Mutating an antibody Fv against a BppU N-terminal domain-containing protein

The target is a BppU N-terminal domain-containing protein, or one domain of it: MDSLRYVIGERKYVRLFVYSYKNEPFYVRAAEYELLNPAGEIETSGTCDVTAVENGTNILVLVEPKLEGTYTLKIDYDIGEEHLKKSVEIEVVADD

The starting antibody Fv is: VH: QVQLQESGPGLVKPSQTLSLSCTVSGGSISSGNYQWSWIRQYPGKGLEWIGYIHGRGNTNYNPSLKSRITISQHTSENQFSLKLNSVTVADTAVYYCARENIAYFTDFAFNIWGQGTMVTVSS VL: QSVLTQPPSASGSPGQSVTISCTGTSSDPELLANVSWYQHHPGKAPKLIISEVSKRPSGVPDRFSGSKSGNTASLTVSGLQAEDEAEYYCSSFDPKISFVFGGGTKLTVL

In silico complex, binder last:
Amino acid sequence: MDSLRYVIGERKYVRLFVYSYKNEPFYVRAAEYELLNPAGEIETSGTCDVTAVENGTNILVLVEPKLEGTYTLKIDYDIGEEHLKKSVEIEVVADD
Amino acid sequence: QVQLQESGPGLVKPSQTLSLSCTVSGGSISSGNYQWSWIRQYPGKGLEWIGYIHGRGNTNYNPSLKSRITISQHTSENQFSLKLNSVTVADTAVYYCARENIAYFTDFAFNIWGQGTMVTVSS
Amino acid sequence: QSVLTQPPSASGSPGQSVTISCTGTSSDPELLANVSWYQHHPGKAPKLIISEVSKRPSGVPDRFSGSKSGNTASLTVSGLQAEDEAEYYCSSFDPKISFVFGGGTKLTVL
């Protein structure tokens, strides 16, 4: 599981880059996220920003965690017929 | 250590194609963890992002320039290139290549740059 | 006009602190989410000095600091030294066009 670090009060984009290893055009057709707080509750959720360009796509989520502790960012996205999932762990620490 | 070096002609005539190469040493251009950008600086003005190529070959271009840009990788030479078609005096700039680490990072930053190469578009 | 606005110049005496601003447009409140700062001495490669608003890469002196408040990011250079005389650029990511840069600030050490 990939891990990122935030300081409480930060608001930053998280970027997942999706690419073709066979040089075939593709686009992310849907991307949605859930941000789970340390208690496992959904703090925010919604549609990701997606930059669809030739042969490459960034899936972007603007994240502003409200609590200290370990968050889980879950991203669900579709490429063609495939339904894909990614989880990112975010450790949120005190200011200073 | 990874180093980047731009090369190409310093003078290009209007309406021609500007062609530049960036040679990467100390690391592989093909790694999926990195994107490789072209960025230019106008005389006496700021910086403009032109586009990138991902280590796996995917490209993304600044929409203002997209119709004139091709960025390609040349894996056997560990290089990536810029072609900018139909140049005018407005394309006169210092051209840099730069690297970005993209694996789930929130920094969105170019952590390694080349020295830059001056390109003048003039008759 | 750049979507990131910087003052064209700034100055300070050795040992003082100087703050350089980078203001985004009010129409894009997320523009300053992942601000980076670059130092550029003429004739050399630009150098990343701040990423993620406030983080210093390894090897960057701690007298360089970054912050953000509202629609303005700030780079502060404390304990100003002669070698800090350079051009400073802010940069951020715009989901529509990827990367944008401020117009740059020429810092003069008096």
């Amino acid at each position: 599981m990939d891990s990122l670090r935030y300081v409480i009060g930060e608001r930053k984009y998280v970027r997942l880059f999706v690419y073709s290893y066979k040089n075939e055009p593709f686009y992310v057709r849907a991307a949605e996220y859930e941000l789970l707080n340390p208690a496992g509750e959904i703090e925010t959720s919604g549609t990701c920003d997606v930059t669809a360009v030739e042969n490459g796509t960034n899936i972007l989520v603007l994240v502003e965690p409200k609590l200290e502790g370990t968050y889980t960012l879950k991203i669900d996205y579709d490429i063609g017929e495939e339904h894909l999932k990614k989880s990112v762990e975010i450790e949120v620490v005190a200011d200073d | 250590q990874v180093q980047l070096q731009e090369s190409g002609p310093g003078l290009v005539k209007p309406s021609q194609t500007l062609s530049l190469s960036c040679t990467v040493s100390g690391g592989s251009i093909s790694s999926g963890n990195y994107q490789w950008s072209w960025i230019r600086q106008y005389p006496g003005k700021g910086l403009e992002w032109i586009g990138y190529i991902h280590g796996r070959g995917n490209t993304n271009y600044n929409p203002s320039l997209k119709s004139r840009i091709t960025i390609s990788q040349h894996t056997s030479e560990n290089q990536f290139s810029l072609k900018l078609n139909s140049v005018t005096v407005a394309d006169t700039a210092v051209y840099y290549c730069a690297r970005e680490n993209i694996a789930y990072f929130t920094d969105f930053a170019f952590n390694i740059w080349g020295q830059g190469t001056m390109v003048t578009v003039s008759s | 006009q750049s979507v990131l606005t910087q003052p064209p110049s700034a100055s300070g005496s050795p040992g003082q602190s100087v703050t350089i601003s980078c203001t985004g447009t009010s129409s894009d409140p997320e523009l300053l989410a992942n601000v980076s700062w670059y130092q550029h001495h003429p004739g050399k490669a630009p150098k990343l000095i701040i990423s993620e608003v406030s983080k210093r890469p390894s090897g960057v002196p701690d007298r360089f600091s970054g912050s953000k408040s509202g629609n303005t990011a700030s780079l502060t250079v404390s304990g100003l030294q002669a070698e800090d005389e350079a051009e400073y650029y802010c940069s951020s990511f715009d989901p529509k066009i990827s990367f944008v840069f401020g117009g740059g600030t020429k810092l003069t050490v008096l």

Every structure and binding outcome described here is computed, and none has been measured.

Introducing H:Q35Y, L:A33E, L:N34D and L:S54Y is predicted to lower binding sharply. (H: and L: mark the antibody's heavy and light chains, each numbered sequentially, and target residues have no prefix.) In the starting design, our first baseline, L:A33 and L:N34 of CDR-L1 rest against Y13, and L:N34 also contacts K12 and hydrogen bonds to the Y13 backbone. The other two positions only graze the target. Aspartate lacks asparagine's donor group, which may matter here, but the candidate has no reliable bound model to check.

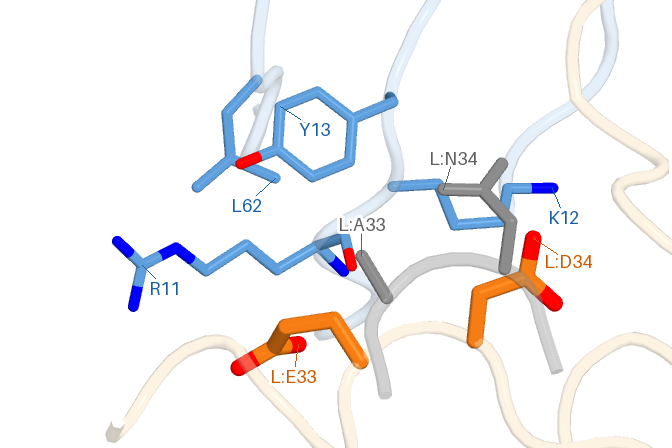
L:A33E and L:N34D beside R11, K12, Y13 and L62, with old side chains in gray, new ones in orange and target residues in blue. Each close-up shows one of several predicted models, with close polar atoms joined by dashes; some don't hold up in repeat predictions, and the text doesn't count them.

L:F93E and L:F99D, when placed in the baseline's CDR-L3, shift predicted binding very unfavorably. L:F93 originally lies against the target's L60, while L:F99 brushes R15. Acids near an arginine may look attractive, yet the complex can no longer be modelled with confidence. Losing two aromatic rings probably costs more than the charges return.

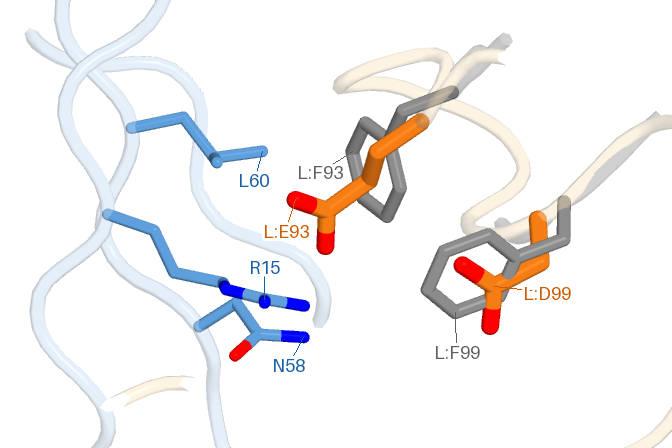
L:F93E and L:F99D laid onto the baseline's pose, near target R15, N58 and L60.

The predicted outcome of H:F105L, in CDR-H3, is a gain in binding. The phenylalanine only skims Y13 and R15, whereas leucine settles among L4, V14 and V88, and its backbone hydrogen bonds to that of R15. The smaller, branched side chain seems to fit this hydrophobic patch and let the backbones meet. This candidate becomes the baseline.

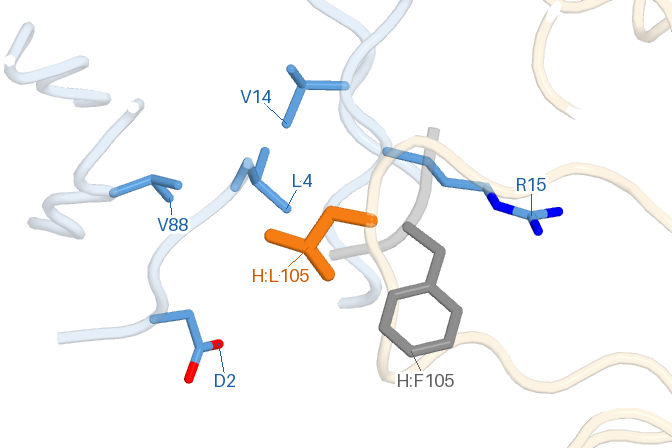
H:F105L with target D2, L4, V14, R15 and V88.

There is reason to expect that H:E100D, H:T106E, H:F108Q and L:A33E together make binding much weaker. In the baseline's CDR-H3, H:E100 forms a salt bridge with R15, H:T106 sits against Y6, K12 and V14, and H:F108 covers Y13, R15 and L60. The mutations shorten the acid and put strongly polar groups at three packing positions. No trustworthy pose emerges, so the loss cannot be traced further.

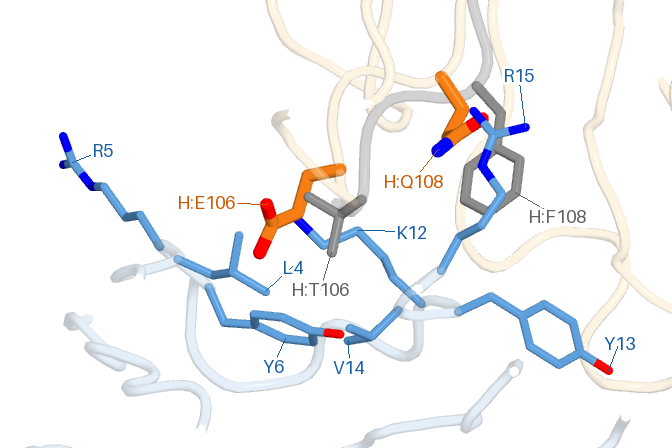
H:T106E and H:F108Q laid onto the baseline's pose, near target Y6, K12, Y13, V14 and R15.

The H:N60V candidate is assessed next, and its predicted binding is on par with the baseline's. Asparagine and valine both lean on V53 from CDR-H2, so a more hydrophobic side chain apparently adds little. The mutation is not kept.

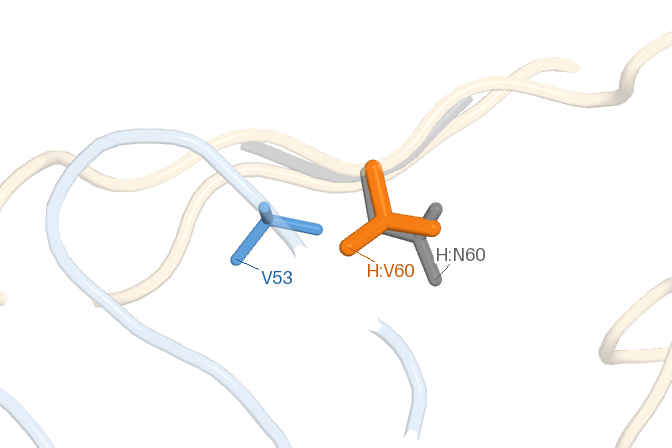
H:N60V beside target V53.

If you make H:E100G and L:F93L, predicted binding drops steeply. Glycine removes the carboxylate that pairs with R15, and leucine replaces the ring that meets the target's L60. The missing salt bridge is a plausible cause, but the two mutations arrive together and the candidate's placement on the target is uncertain.

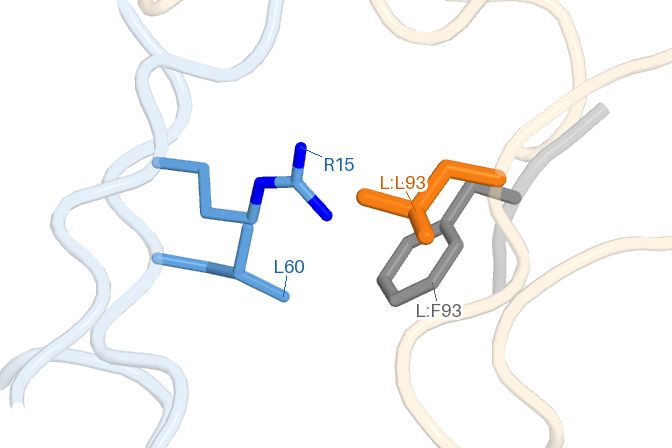
L:F93L with target R15 and L60.

Introducing H:T59I, H:D107L, L:S54P and L:F99P is expected to lower binding greatly. H:D107 has a backbone hydrogen bond to R15 in the baseline, while the other three make only glancing contact. Prolines could distort CDR-L2 and CDR-L3, though without a dependable model of the complex this remains a guess.

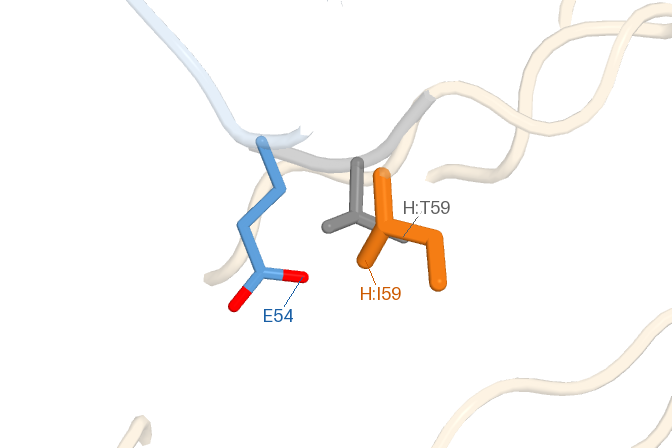
H:T59I beside target E54.

H:R56G and H:N58P, when placed in the baseline's CDR-H2, shift predicted binding very favorably. Beforehand, H:R56 lies on Y19, and H:N58 contacts F17 and N55 and hydrogen bonds to the N55 backbone. Afterward, glycine scarcely reaches Y19, and proline nestles against F17, Y19 and N55. The gain comes despite losing that hydrogen bond, another from H:Y52 to target N58, and the contact of H:F108 with L60. A flexible glycine and a rigid, nonpolar proline may together shape the loop to this aromatic surface. Both join the baseline.

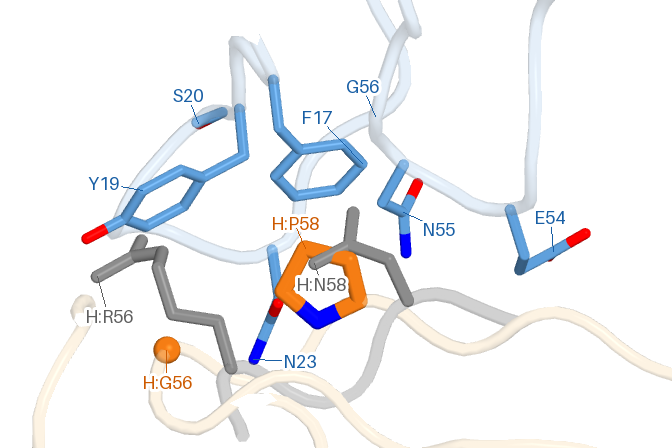
H:N58P and H:R56G with target F17, Y19, N23 and N55.

The computed outcome of H:H54V, H:P58M, H:Y104V and H:L105I is a large loss of binding. Methionine keeps the proline's partners, but H:V54 lets go of F17. H:I105 no longer reaches L4, V14 or V88, and H:V104 trades L4 and a hydrogen bond to the R5 backbone for D2, K86 and V88. The backbone bond between H:T59 and E54 also disappears. Poorer packing in both loops is a likely explanation.

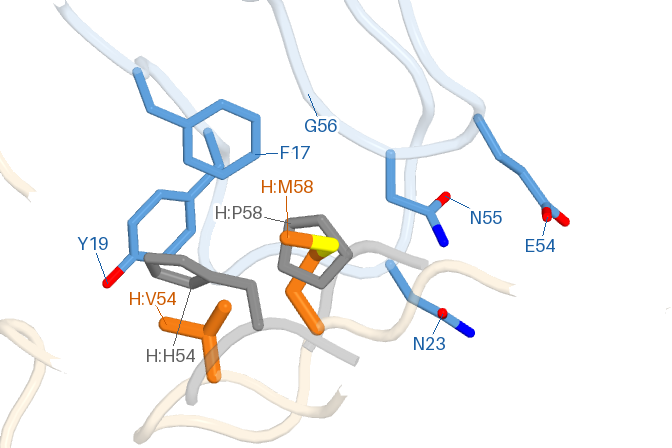
H:P58M and H:H54V with target F17, Y19 and N55.

There is reason to expect that H:L105T with H:F108L makes binding far weaker. Threonine preserves the backbone bond to R15 but gives up L4, V14 and V88, while H:L108 holds R15 and loses Y13. The hydrogen bonds from H:Y104 and H:D107 go too. This suggests that the backbone bond at H:105 cannot stand in for the surrounding nonpolar contacts.

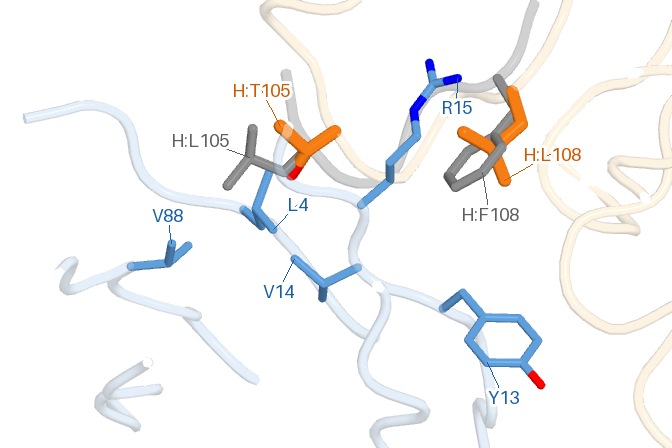
H:L105T and H:F108L with target L4, Y13, V14, R15 and V88.

The candidate assessed here carries H:N60G, L:E30Y, L:N34D and L:F99Q, and its modelled binding is much weaker than the baseline's. L:Y30 gains a hydrogen bond to D49 but forfeits the glutamate's salt bridge with R11 and its contact with L62. L:D34 loses hold of K12 and Y13, and H:G60 hardly meets V53. A loosened CDR-L1 may account for much of the loss, although no mutation is isolated.

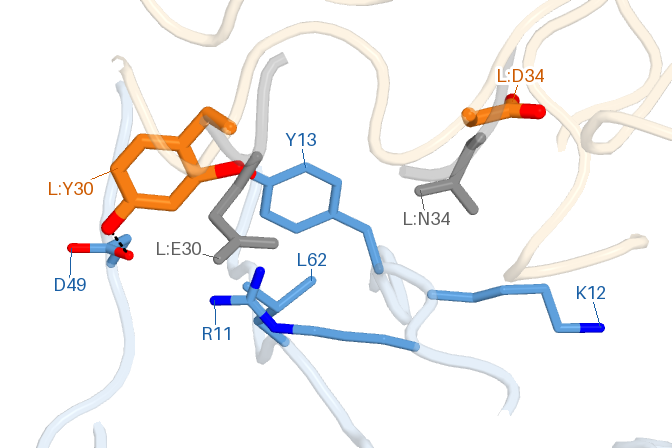
L:E30Y and L:N34D with target R11, K12, Y13, D49 and L62.

If you make L:P57A, predicted binding stays put. Neither proline nor alanine has lasting contact with the target from this part of CDR-L2, and the baseline keeps its proline.

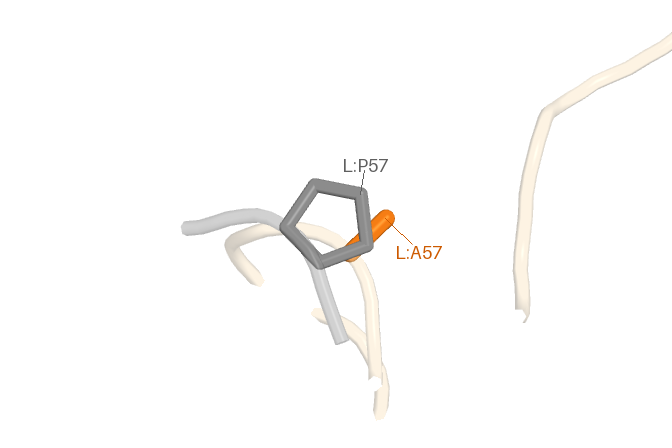
L:P57A, with no target residue close enough to be drawn.

Introducing L:A33W is predicted to lower binding. Alanine touches only Y13, whereas tryptophan spreads over R11, Y13 and L62. However, its neighbor L:E30 loses contact with Y13 and L62. The large ring appears to compete for a surface the loop already covers, a reminder to check a residue's neighbors as well as its own contacts.

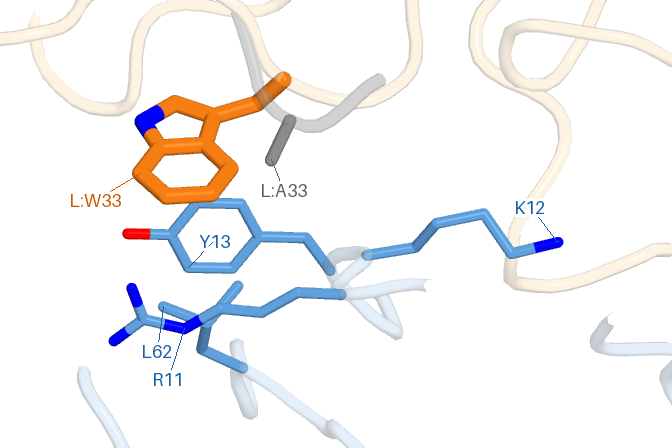
L:A33W with target R11, K12, Y13 and L62.

H:Y52F, H:N60G, H:I102V and L:E52F, when placed in the baseline, shift computed binding strongly for the worse. In CDR-L2, L:F52 reaches L4, Y6 and K12 and makes a backbone hydrogen bond to K12, but the salt bridge to that lysine is gone. H:F52 picks up V53 as H:G60 releases it, H:V102 retreats from F17, and H:Y104 and H:T106 lose contacts. The new aromatic packing seems unable to repay these losses.

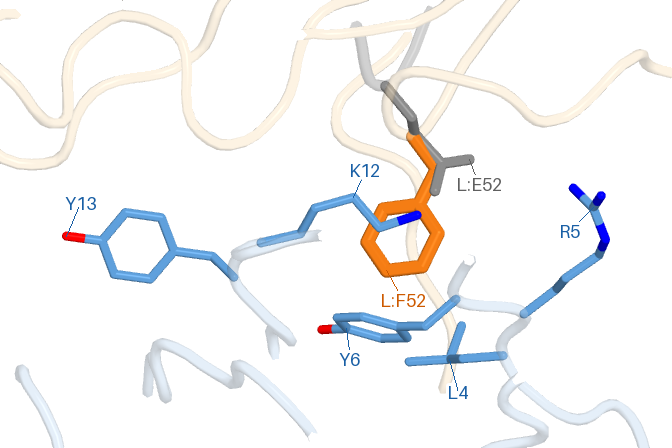
L:E52F with target L4, Y6 and K12.

The predicted outcome of H:P58K is a large loss of binding. Lysine still meets Y19 and N55 and adds a hydrogen bond to the S20 backbone, but it leaves F17, and neighboring H:T59 loses its backbone bond to E54. This single mutation isolates the proline's value in the baseline, which probably includes holding the loop in shape.

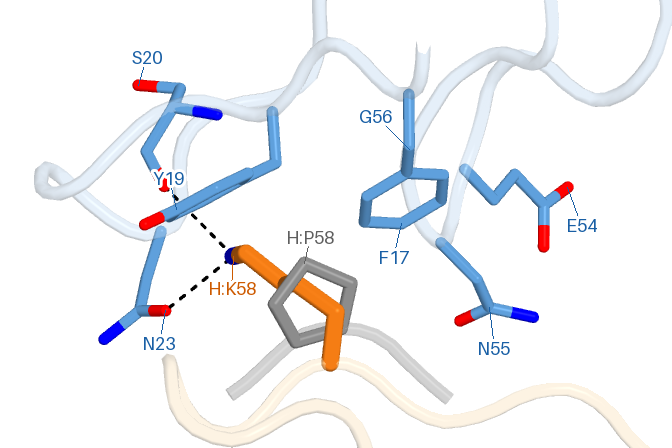
H:P58K with target F17, Y19, S20, E54 and N55.

There is reason to expect that L:K55F makes binding neither stronger nor weaker. This CDR-L2 lysine hydrogen bonds to the R5 backbone but sits near the like charge of K12, while phenylalanine makes no stable contact. The lost bond and the relieved repulsion may cancel. The baseline is unchanged.

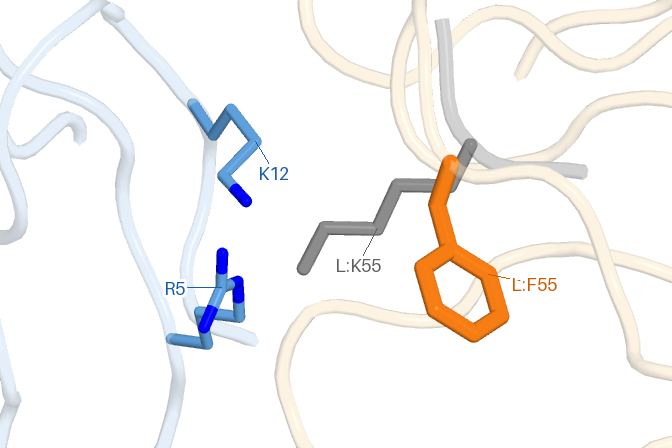
L:K55F with target R5 and K12.

For the candidate with H:P58Y and H:Y104Q, predicted binding is weaker than the baseline's. H:Y58 retains F17, Y19 and N55 and bonds to the S20 backbone, while H:Q104 gives up L4 and R5. As in the candidates with methionine or lysine at H:58, the bond from H:T59 to E54 vanishes, again suggesting that proline supports the backbone geometry.

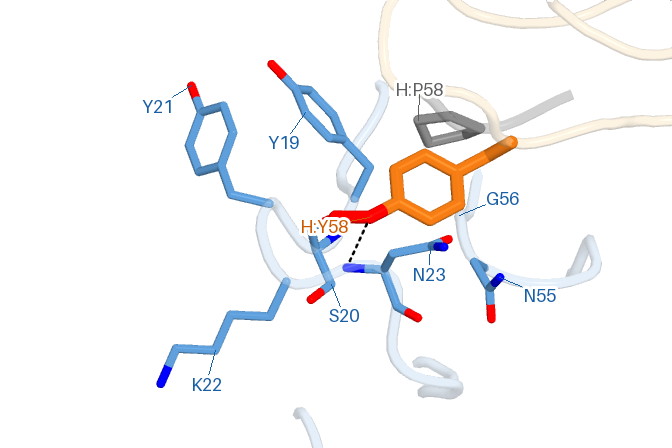
H:P58Y with target Y19, S20, N23 and N55.

If you make H:N60D, H:Y104K, L:E30N and L:S98G, predicted binding goes up. H:D60 stays on V53, and L:N30 keeps Y13 and L62 while exchanging the R11 salt bridge for a hydrogen bond. H:K104 loses L4 and R5, and L:98 has no lasting contact before or after. Elsewhere, H:I102 gains contact with R15 and L:P95 with L60, while H:L105 stops packing against R15 and H:D107 loses its bond to it. These mixed changes do not clearly explain the gain. All four mutations are kept.

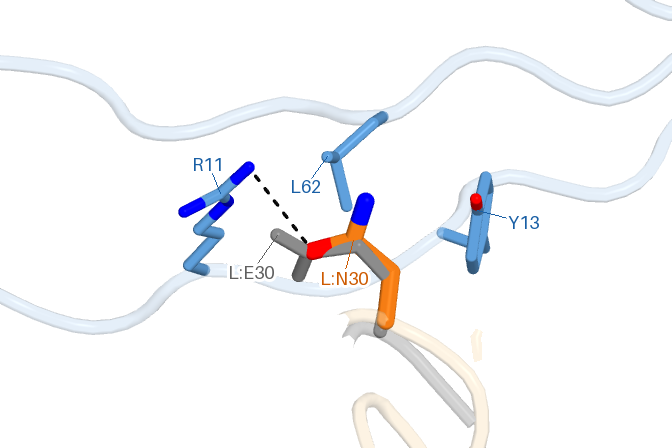
L:E30N with target R11, Y13 and L62.

The best design overall carries H:R56G, H:N58P, H:N60D, H:Y104K, H:F105L, L:E30N and L:S98G. Its interface is modelled with confidence, and it is predicted to bind far better than the starting antibody.

Its sequence is: VH: QVQLQESGPGLVKPSQTLSLSCTVSGGSISSGNYQWSWIRQYPGKGLEWIGYIHGGGPTDYNPSLKSRITISQHTSENQFSLKLNSVTVADTAVYYCARENIAKLTDFAFNIWGQGTMVTVSS VL: QSVLTQPPSASGSPGQSVTISCTGTSSDPNLLANVSWYQHHPGKAPKLIISEVSKRPSGVPDRFSGSKSGNTASLTVSGLQAEDEAEYYCSSFDPKIGFVFGGGTKLTVL

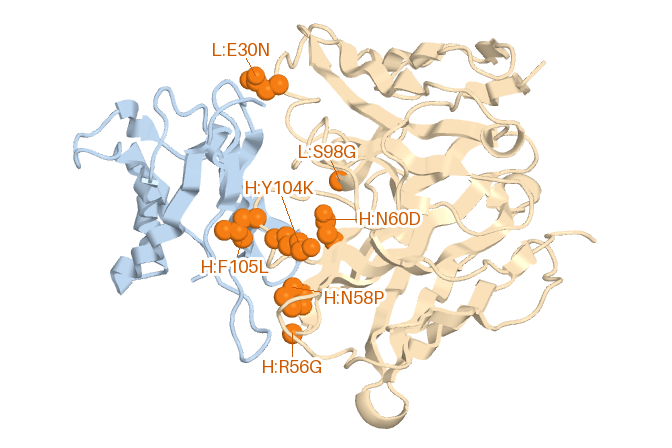
The whole final complex, with the target in pale blue, the antibody in pale orange and the side chains that differ from the start as orange spheres.

Against this target, the predictions favor a binder that combines close nonpolar packing with hydrogen bonds to the target's backbone. The clearest preferences, each backed by a single mutation, are leucine at H:105, which fits among L4, V14 and V88 while pairing with the R15 backbone, and proline at H:58, which lies on F17, Y19 and N55. The proline is favored in a loop that also has glycine at H:56 and a backbone bond from H:T59 to E54.

The predictions also favor keeping glutamates at H:100 and L:52 opposite R15 and K12, phenylalanine at H:108 over Y13 and R15, and asparagine at L:34 for the Y13 backbone. H:H54, H:I102, H:T106 and L:F93 supply further packing. These positions change only in groups, so their individual importance is less certain. Small alanine is preferred to tryptophan at L:33. There is more freedom at H:60, where asparagine, valine and aspartate all reach V53, and at L:55 and L:57, and neither the H:104 tyrosine nor the L:30 salt bridge appears essential.

The predictions argue against replacing the H:58 proline, trading interface aromatics for polar groups, adding bulk where a neighbor already covers the surface, and placing acids at packing positions merely because the target has basic residues nearby.